# Fitting a nanobody to an acidic site on a DUF59 protein

A surface crowded with carboxylates is awkward to bind, because covering them means replacing the water that solvates them. This site on a DUF59 domain-containing protein posed that problem, with a glutamate-rich helix beside a loop of acidic and nonpolar residues. Every structure and binding outcome described here was computed rather than measured.

Target sequence: MAHSEAASTAEQCRTALEDVTDPELPISIVDLGLIYEVTHDDGHVDVDMTLTAMGCPAAQLMVEEVEERLLELSDVESVDVDIVWDPVWTKDKMTEAGKQQLQSLGISV

Starting nanobody: DVQLQASGGGSVQAGGSLRLSCVASQNVANMLQVGWYRQVPGSQRERVALIVRGYPMYAGSVEGRFTISRDNAKNSIYLQMNNLKPEDSAVYYCRALADRIYWGQGTQVTVSS

Predicted starting complex, target first:
């Protein structure tokens, strides 16, 4: 029987963010490659995330959804989301599953 | 400010069907996302189905069994749930993304084996 270690809080957060969908594309923000880093320390979670384009009008909505989603986790007491631009997002940041999902719908990025 | 009213939950035996309805107080056609989440006590709320810019997306566990739809004239969102399983038992919440996130009050779905 294979033994696996329990997922860290940071890993649980990253998994939870798979349910956060881009405001305008039918793809999770994880599959779109927007989540650069998630760290957890003593109940506080820091998220570095990016946007597909500068000036996205839905950026604040996305930040609020990430915060709401992560605060649903029992080990999370507070969340800070930082929008970062290094590295700049490119379509190569998407997961293969995300690329296939958008391609199947005829959506180009 | 958007109010969402969900209904249509109930008890059904496995293999049965239910249709959930959610009526919005404002125009659903202009919302970025509309859809359904569900929650079992003690677990995280999970995405079930969303419409994003007219494109439906589904959780893998419900794909092929559930269908989300929207009637813009009635400001309503529907979830047709077929071939229900005991693991589908949960409180179902309607959700909309517009100027902010809006949640409806839940409706209980109970599937007995």
């Amino acid at each position: 029987m294979a033994h696996s270690e329990a997922a860290s809080t940071a890993e649980q957060c990253r998994t939870a963010l798979e349910d956060v969908t881009d405001p305008e594309l039918p793809i999770s923000i994880v599959d779109l490659g927007l989540i650069y880093e998630v760290t957890h320390d003593d109940g506080h979670v820091d998220v570095d995330m990016t946007l597909t384009a500068m000036g996205c009008p839905a950026a604040q909505l996305m930040v609020e959804e990430v915060e709401e989603r992560l605060l649903e986790l029992s080990d999370v007491e507070s969340v800070d989301v930082d929008i970062v631009w290094d590295p700049v997002w490119t379509k190569d940041k998407m997961t293969e599953a995300g690329k296939q999902q958008l391609q199947s719908l005829g959506i180009s990025v | 400010d958007v109010q969402l009213q969900a209904s249509g939950g109930g008890s059904v035996q496995a293999g049965g069907s239910l249709r959930l309805s959610c009526v919005a107080s404002q125009n659903v056609a202009n919302m970025l996302q509309v859809g359904w989440y569900r929650q079992v006590p003690g677990s995280q709320r999970e995405r079930v189905a969303l419409i994003v810019r007219g494109y439906p997306m589904y959780a893998g566990s419900v794909e092929g069994r559930f269908t989300i739809s929207r009637d813009n004239a009635k400001n309503s969102i529907y979830l047709q749930m077929n071939n229900l399983k005991p693991e589908d038992s949960a409180v179902y919440y309607c959700r909309a993304l517009a100027d902010r996130i809006y949640w409806g009050q839940g409706t209980q779905v109970t599937v007995s084996s």

Numbering runs sequentially along each chain and follows no antibody scheme.

In the starting model, the binder's CDR2 residues L50, V52, R53, Y55 and M57 lay along the target loop from T21 to P26, while Q33 of CDR1 and R47 of the framework hydrogen-bonded to backbone in and just before that stretch. The binder's R95, I101 and W103 met target helix residues E65 and E68. Each design was made from the running best and compared with it.

## 1. Positions 32 and 33

Changing L to A at position 32 and Q to E at position 33 was predicted to diminish binding greatly. In CDR1, L32 had only grazed the target, but Q33 had hydrogen-bonded to the backbone of target T21 and D22. Glutamate lacks the amide's hydrogen-bond donor and brings negative charge to an acidic loop. That was a plausible cause, though the variant could not be placed reliably.

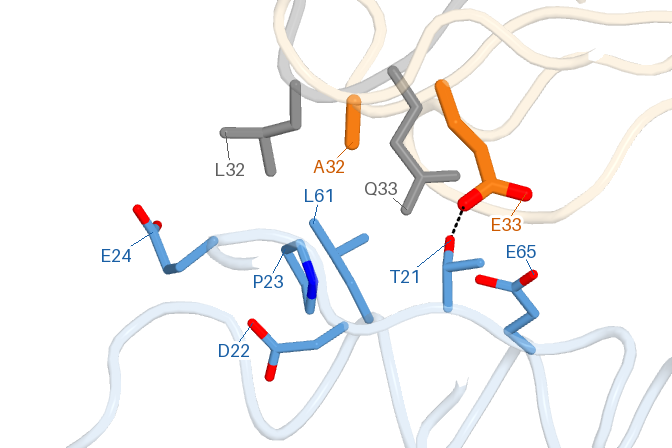
Edits Q33E and L32A near target T21, D22, P23 and E24, with old side chains gray, new ones orange and target residues blue. Only one of the repeated predictions is pictured each time, with dashes for its possible hydrogen bonds; a bond that most other predictions lack is treated as absent in the text.

## 2. Positions 50 and 99

With L to V at position 50 and D to W at position 99, computed binding went down sharply. L50 had rested on target T21, while D99 in CDR3 had brushed target L61. Valine has less reach and tryptophan needs much more room, but with no dependable pose, neither could be singled out.

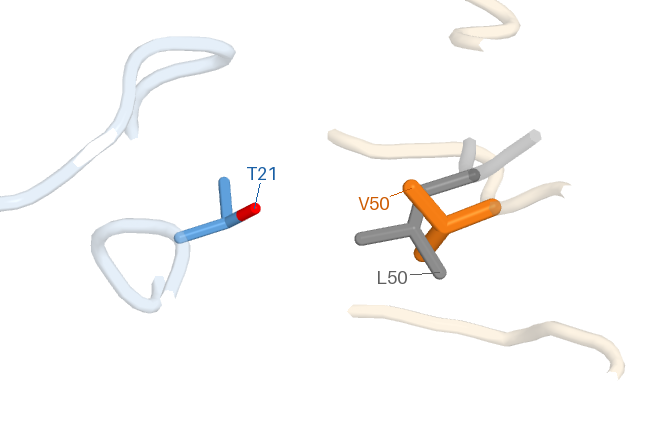
Edit L50V beside target T21.

## 3. Positions 31 and 53

The design with M to F at position 31 and R to M at position 53 was expected to be a much weaker binder. M31 in CDR1 had made no lasting contact, whereas R53 had packed against target E24 and formed a salt bridge with it. Methionine keeps a long chain but loses the charged, hydrogen-bonding tip, which may have mattered. The variant's placement was uncertain.

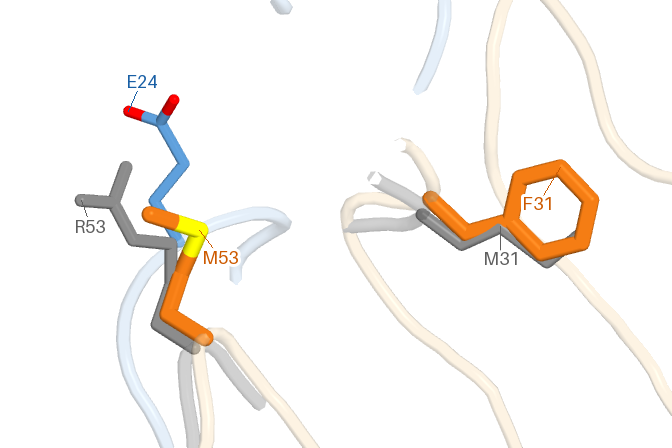
Edits R53M and M31F, shown with target E24.

## 4. Positions 53 and 101

Together, R to D at position 53 and I to E at position 101 were predicted to be very harmful. R53 had paired with target E24, and I101 in CDR3 had lain against target E65 and E68. Both edits put an acid where acids were already waiting, so repulsion was a reasonable inference, although no credible complex emerged.

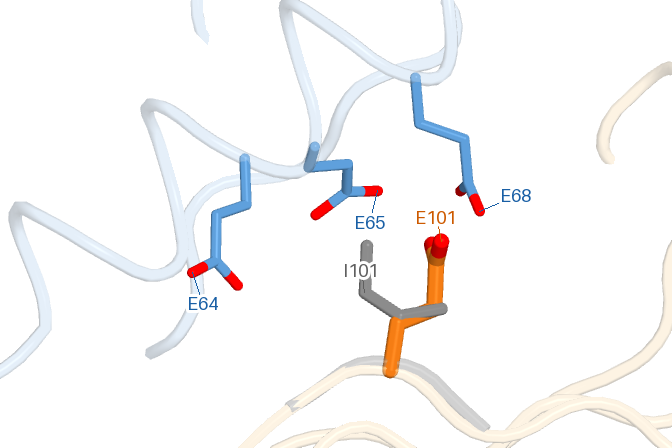
Edit I101E laid onto the earlier design's pose, near target E64, E65 and E68.

## 5. Positions 33 and 101

A variant carrying Q to N at position 33 and I to V at position 101 was predicted to bind far more weakly. Each edit removed just one carbon. Asparagine may have fallen short of the target backbone at T21 and D22, and valine may have covered target E65 and E68 less well. No trustworthy pose was available to check either idea.

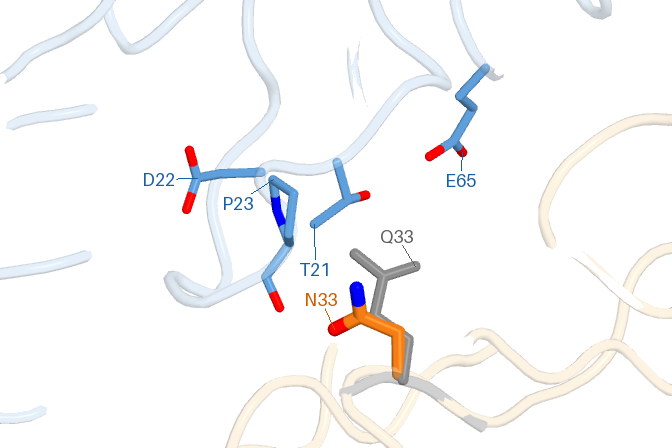
Edit Q33N laid onto the earlier design's pose, near target T21, D22 and P23.

## 6. Positions 50 and 52

Computed binding fell steeply after L to M at position 50 and V to Y at position 52. L50 had touched target T21, and the compact V52 had nestled against target E24, L25 and P26. A tyrosine ring could have crowded that stretch of loop, but the binding mode was unresolved and methionine's share unknown.

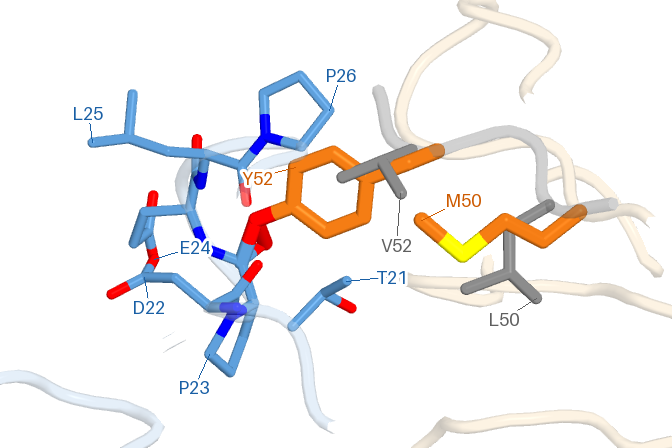
Edits V52Y and L50M along the target loop from T21 to P26.

## 7. Positions 50 and 55

Trimming L to A at position 50 and Y to G at position 55 was predicted to weaken binding severely. Besides shortening the side chain at target T21, this deleted the ring that had covered target P26, L105 and I107. Losing that nonpolar cover probably contributed, though the variant found no convincing position on the target.

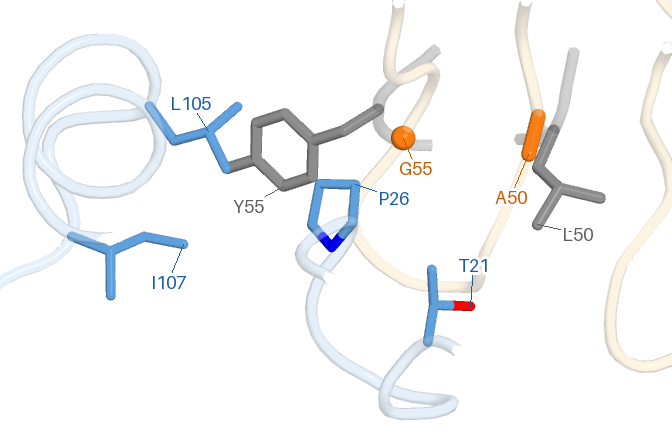
Edits Y55G and L50A, with target T21, P26, L105 and I107.

## 8. Positions 52 and 57

The pairing of V to H at position 52 with M to L at position 57 was expected to give a far weaker binder. V52 and M57 had both leaned on target P26, with M57 also reaching target T21. Histidine is bulkier and more polar than valine, and leucine less adaptable than methionine. Either might have spoiled the fit, and the model was too uncertain to say which.

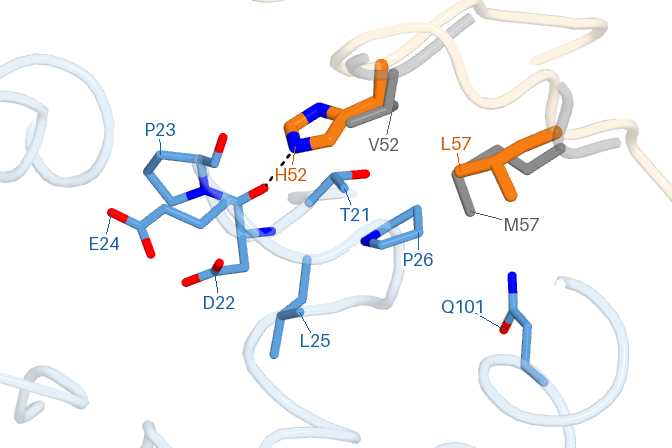
Edits V52H and M57L beside target residues T21 to P26 and Q101.

## 9. Positions 50 and 53

Substituting L to E at position 50 and R to S at position 53 was predicted to diminish binding. E50 hydrogen-bonded to target T21, where leucine had packed. S53 hydrogen-bonded to the backbone of target E24, replacing arginine's packing and salt bridge. Elsewhere, the binder's Y37 and R45 lost hydrogen bonds, while Q44 gained one. The new polar contacts apparently did not repay the losses, and the starting design remained the running best.

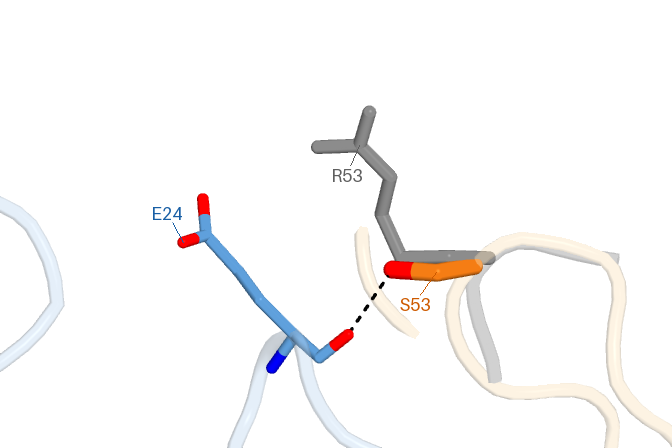
Edit R53S beside target E24.

## 10. Positions 97 and 101

With L to I at position 97 and I to N at position 101, the nanobody was predicted to bind much more weakly. These CDR3 residues had packed against target P23 and against target E65 and E68, respectively. Moving the branch point at 97 or putting a polar amide at 101 could have loosened that packing, but no reliable pose showed it.

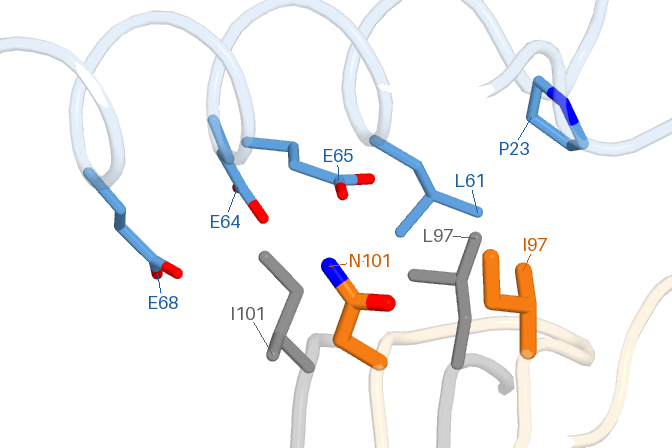
Edits L97I and I101N, with target P23, L61, E64, E65 and E68.

## 11. Positions 34 and 54

The combination of V to I at position 34 and G to Q at position 54 was predicted to boost binding. Neither position, in CDR1 and CDR2 respectively, held a steady contact before or after. Elsewhere, the binder's R95 added a salt bridge to target E68 and L97 reached target E65, while Y37 lost its hydrogen bond to target D19 and Q44 its packing on target R69.

The edits may have adjusted how the loops sat, but direct contacts did not explain the gain. Both were carried forward in the new running best.

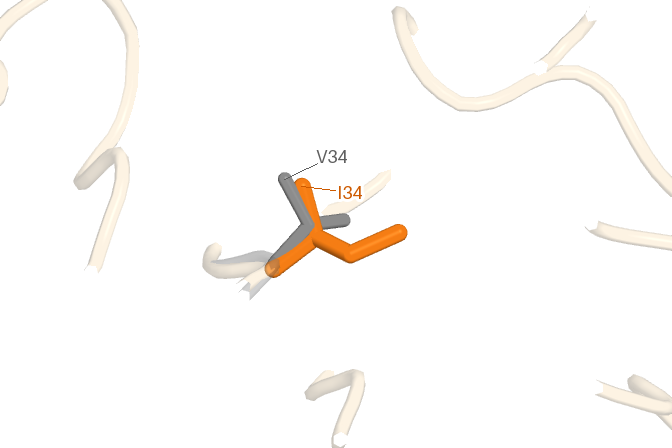
Edit V34I, with no target residue close enough to be drawn.

## 12. Positions 32 and 50

Taken together, L to Y at position 32 and L to V at position 50 were predicted to be harmless, leaving binding about the same. Y32 packed against target P23, E24, A58 and L61, where leucine had made only glancing contact. V50 lost hold of target T21, and framework residues Q44, R45 and R47 gave up contacts. Gains and losses may have cancelled, and neither edit was kept. Valine at 50 was tolerable here, which cast some suspicion on W99 in design 2.

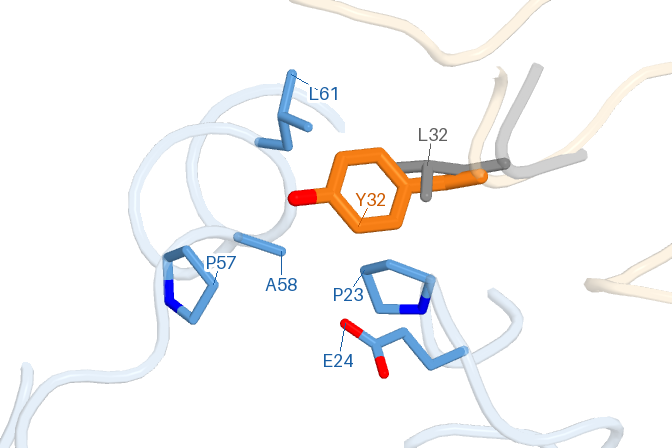
Edit L32Y near target P23, E24, P57, A58 and L61.

## 13. Positions 55 and 100

After Y to W at position 55 and R to G at position 100, the nanobody was predicted to bind more tightly. W55 covered the same target residues as tyrosine, P26, L105 and I107, and its larger ring may have suited that nonpolar patch better. In CDR3, R100 had skimmed target L61 and E64, and G100 skimmed only L61, so little contact was sacrificed. Credit could not be divided, and both edits joined the running best.

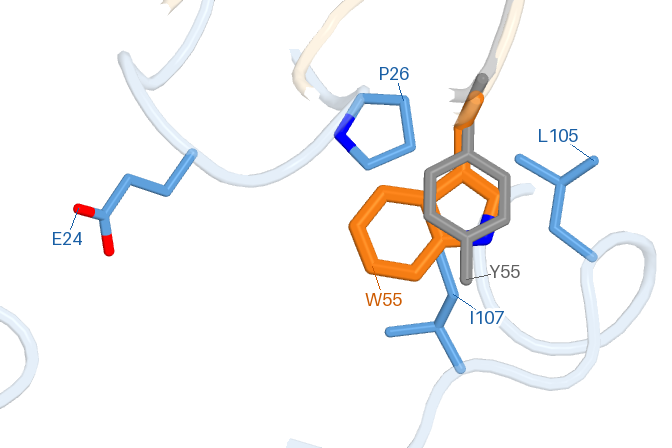
Edit Y55W with target E24, P26, L105 and I107.

## 14. Positions 32 and 53

Computed binding went down with L to F at position 32 and R to G at position 53. F32 packed on target P23, E24, A58 and L61, as tyrosine had. R53, which by then packed on target E24 without a steady salt bridge, gave way to a glycine with no lasting contact. Framework contacts also shifted, with R45 losing its hydrogen bond to target R69. The added ring seemingly could not offset these losses.

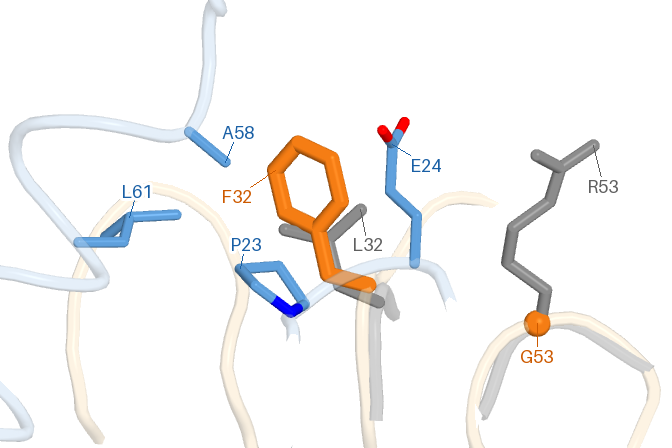
Edits L32F and R53G near target P23, E24, A58 and L61.

## 15. Positions 32 and 98

Introducing L to E at position 32 and A to S at position 98 was predicted to be strongly harmful. L32 and CDR3's A98 had both lightly touched target L61, and neither replacement held a contact. The pose shifted: the binder's Q33 left the backbone of target T21 and D22 for that of D19, and R47 formed a salt bridge with target E18. An acid near target E24 and its nonpolar neighbours may have driven the move.

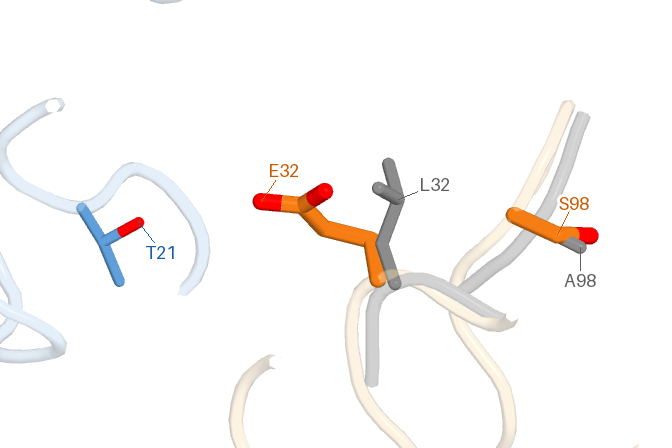
Edits L32E and A98S with target T21, the old binder laid onto the new pose.

## 16. Positions 53 and 55

A much weaker binder was expected from R to M at position 53 with W to Y at position 55. R53 had lain against target E24, and W55 against target P26, L105 and I107, but the variant could not be positioned with confidence. Tyrosine had supported a pose in earlier designs, so methionine, also present in design 3, was the likelier problem.

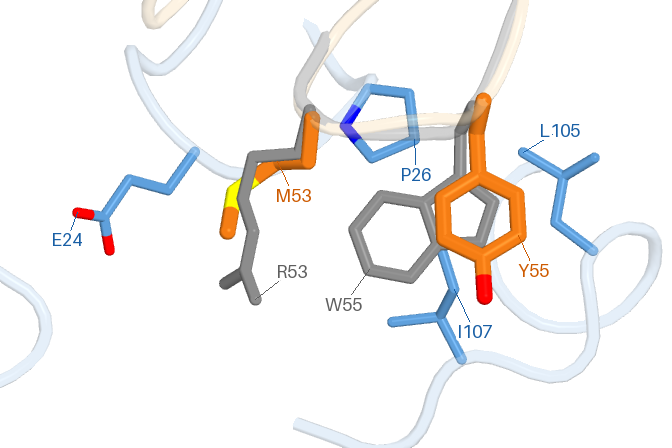
Edits R53M and W55Y laid onto the earlier design's pose, with target E24, P26, L105 and I107.

## 17. Positions 53 and 95

Combining R to G at position 53 with R to K at position 95 sent computed binding far down. G53 again lost contact with target E24. R95 had formed salt bridges with both target E65 and E68, whereas K95 kept only E65. Arginine's broad guanidinium can span carboxylates more readily than lysine's amine, which might explain why the drop exceeded that of design 14, although that design also carried F32.

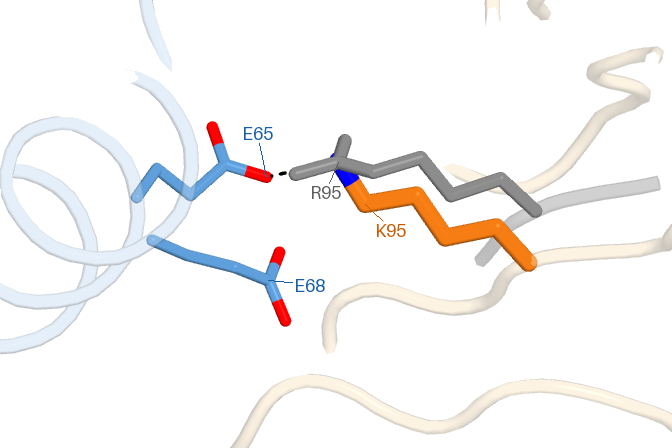
Edit R95K with target E65 and E68.

## 18. Positions 32 and 101

The swaps L to I at position 32 and I to L at position 101 were predicted to diminish binding greatly. I32 packed on target P23, but L101 only grazed target E65 and E68, where isoleucine had packed against those and E64. The binder's Q33, R45 and R47 also lost hydrogen bonds to target T21, R69 and E18, respectively, despite new framework contacts elsewhere. Since the swaps were between isomers, shape was the likely issue.

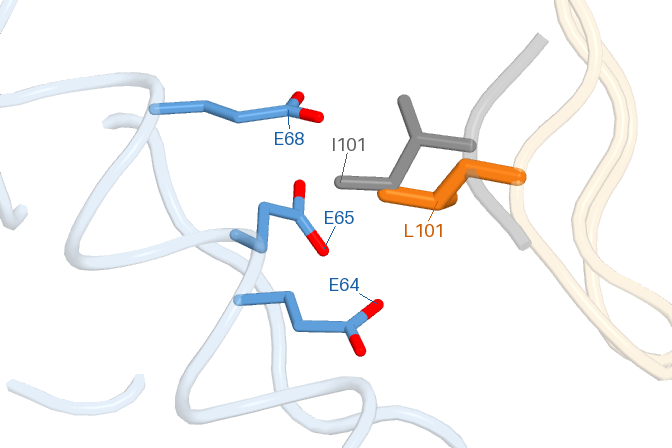
Edit I101L with target E64, E65 and E68.

## What the predictions favor at this site

Design 13 was the overall best and was predicted, with a confidently modelled interface, to bind far more tightly than the start. It carried I34, Q54, W55 and G100.

Final nanobody: DVQLQASGGGSVQAGGSLRLSCVASQNVANMLQIGWYRQVPGSQRERVALIVRQWPMYAGSVEGRFTISRDNAKNSIYLQMNNLKPEDSAVYYCRALADGIYWGQGTQVTVSS

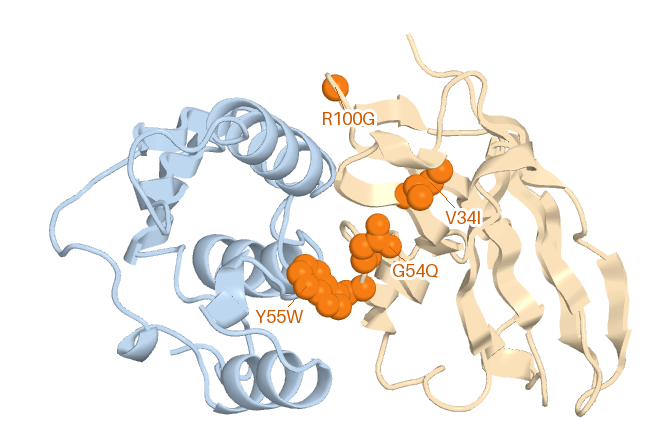
The final complex, with the target pale blue, the binder pale orange and side chains that differ from the start as orange spheres.

Because edits always came in pairs, preferences at single positions remained inferences.

Along the target's T21 to P26 loop, the predictions favored glutamine at binder position 33 for backbone hydrogen bonds, compact valine at 52, arginine at 53 against target E24, and nonpolar L50 and M57. Position 55 suited a large aromatic over target P26, L105 and I107.

On the target's acidic helix, they favored arginine at binder position 95 to span E65 and E68, with L97 and I101 packing alongside. Framework residues Q44, R45, R47 and W103 supplied further hydrogen bonds but were never varied.

The predictions argued against adding acids at binder positions 32, 33, 50, 53 or 101, and against bulky rings at 52. Every design that replaced R53 or I101 was predicted to bind more weakly, even with a close relative at 101. The computed gains came from designs that kept these anchors, preserved an aromatic at 55, and otherwise edited positions with little or no target contact.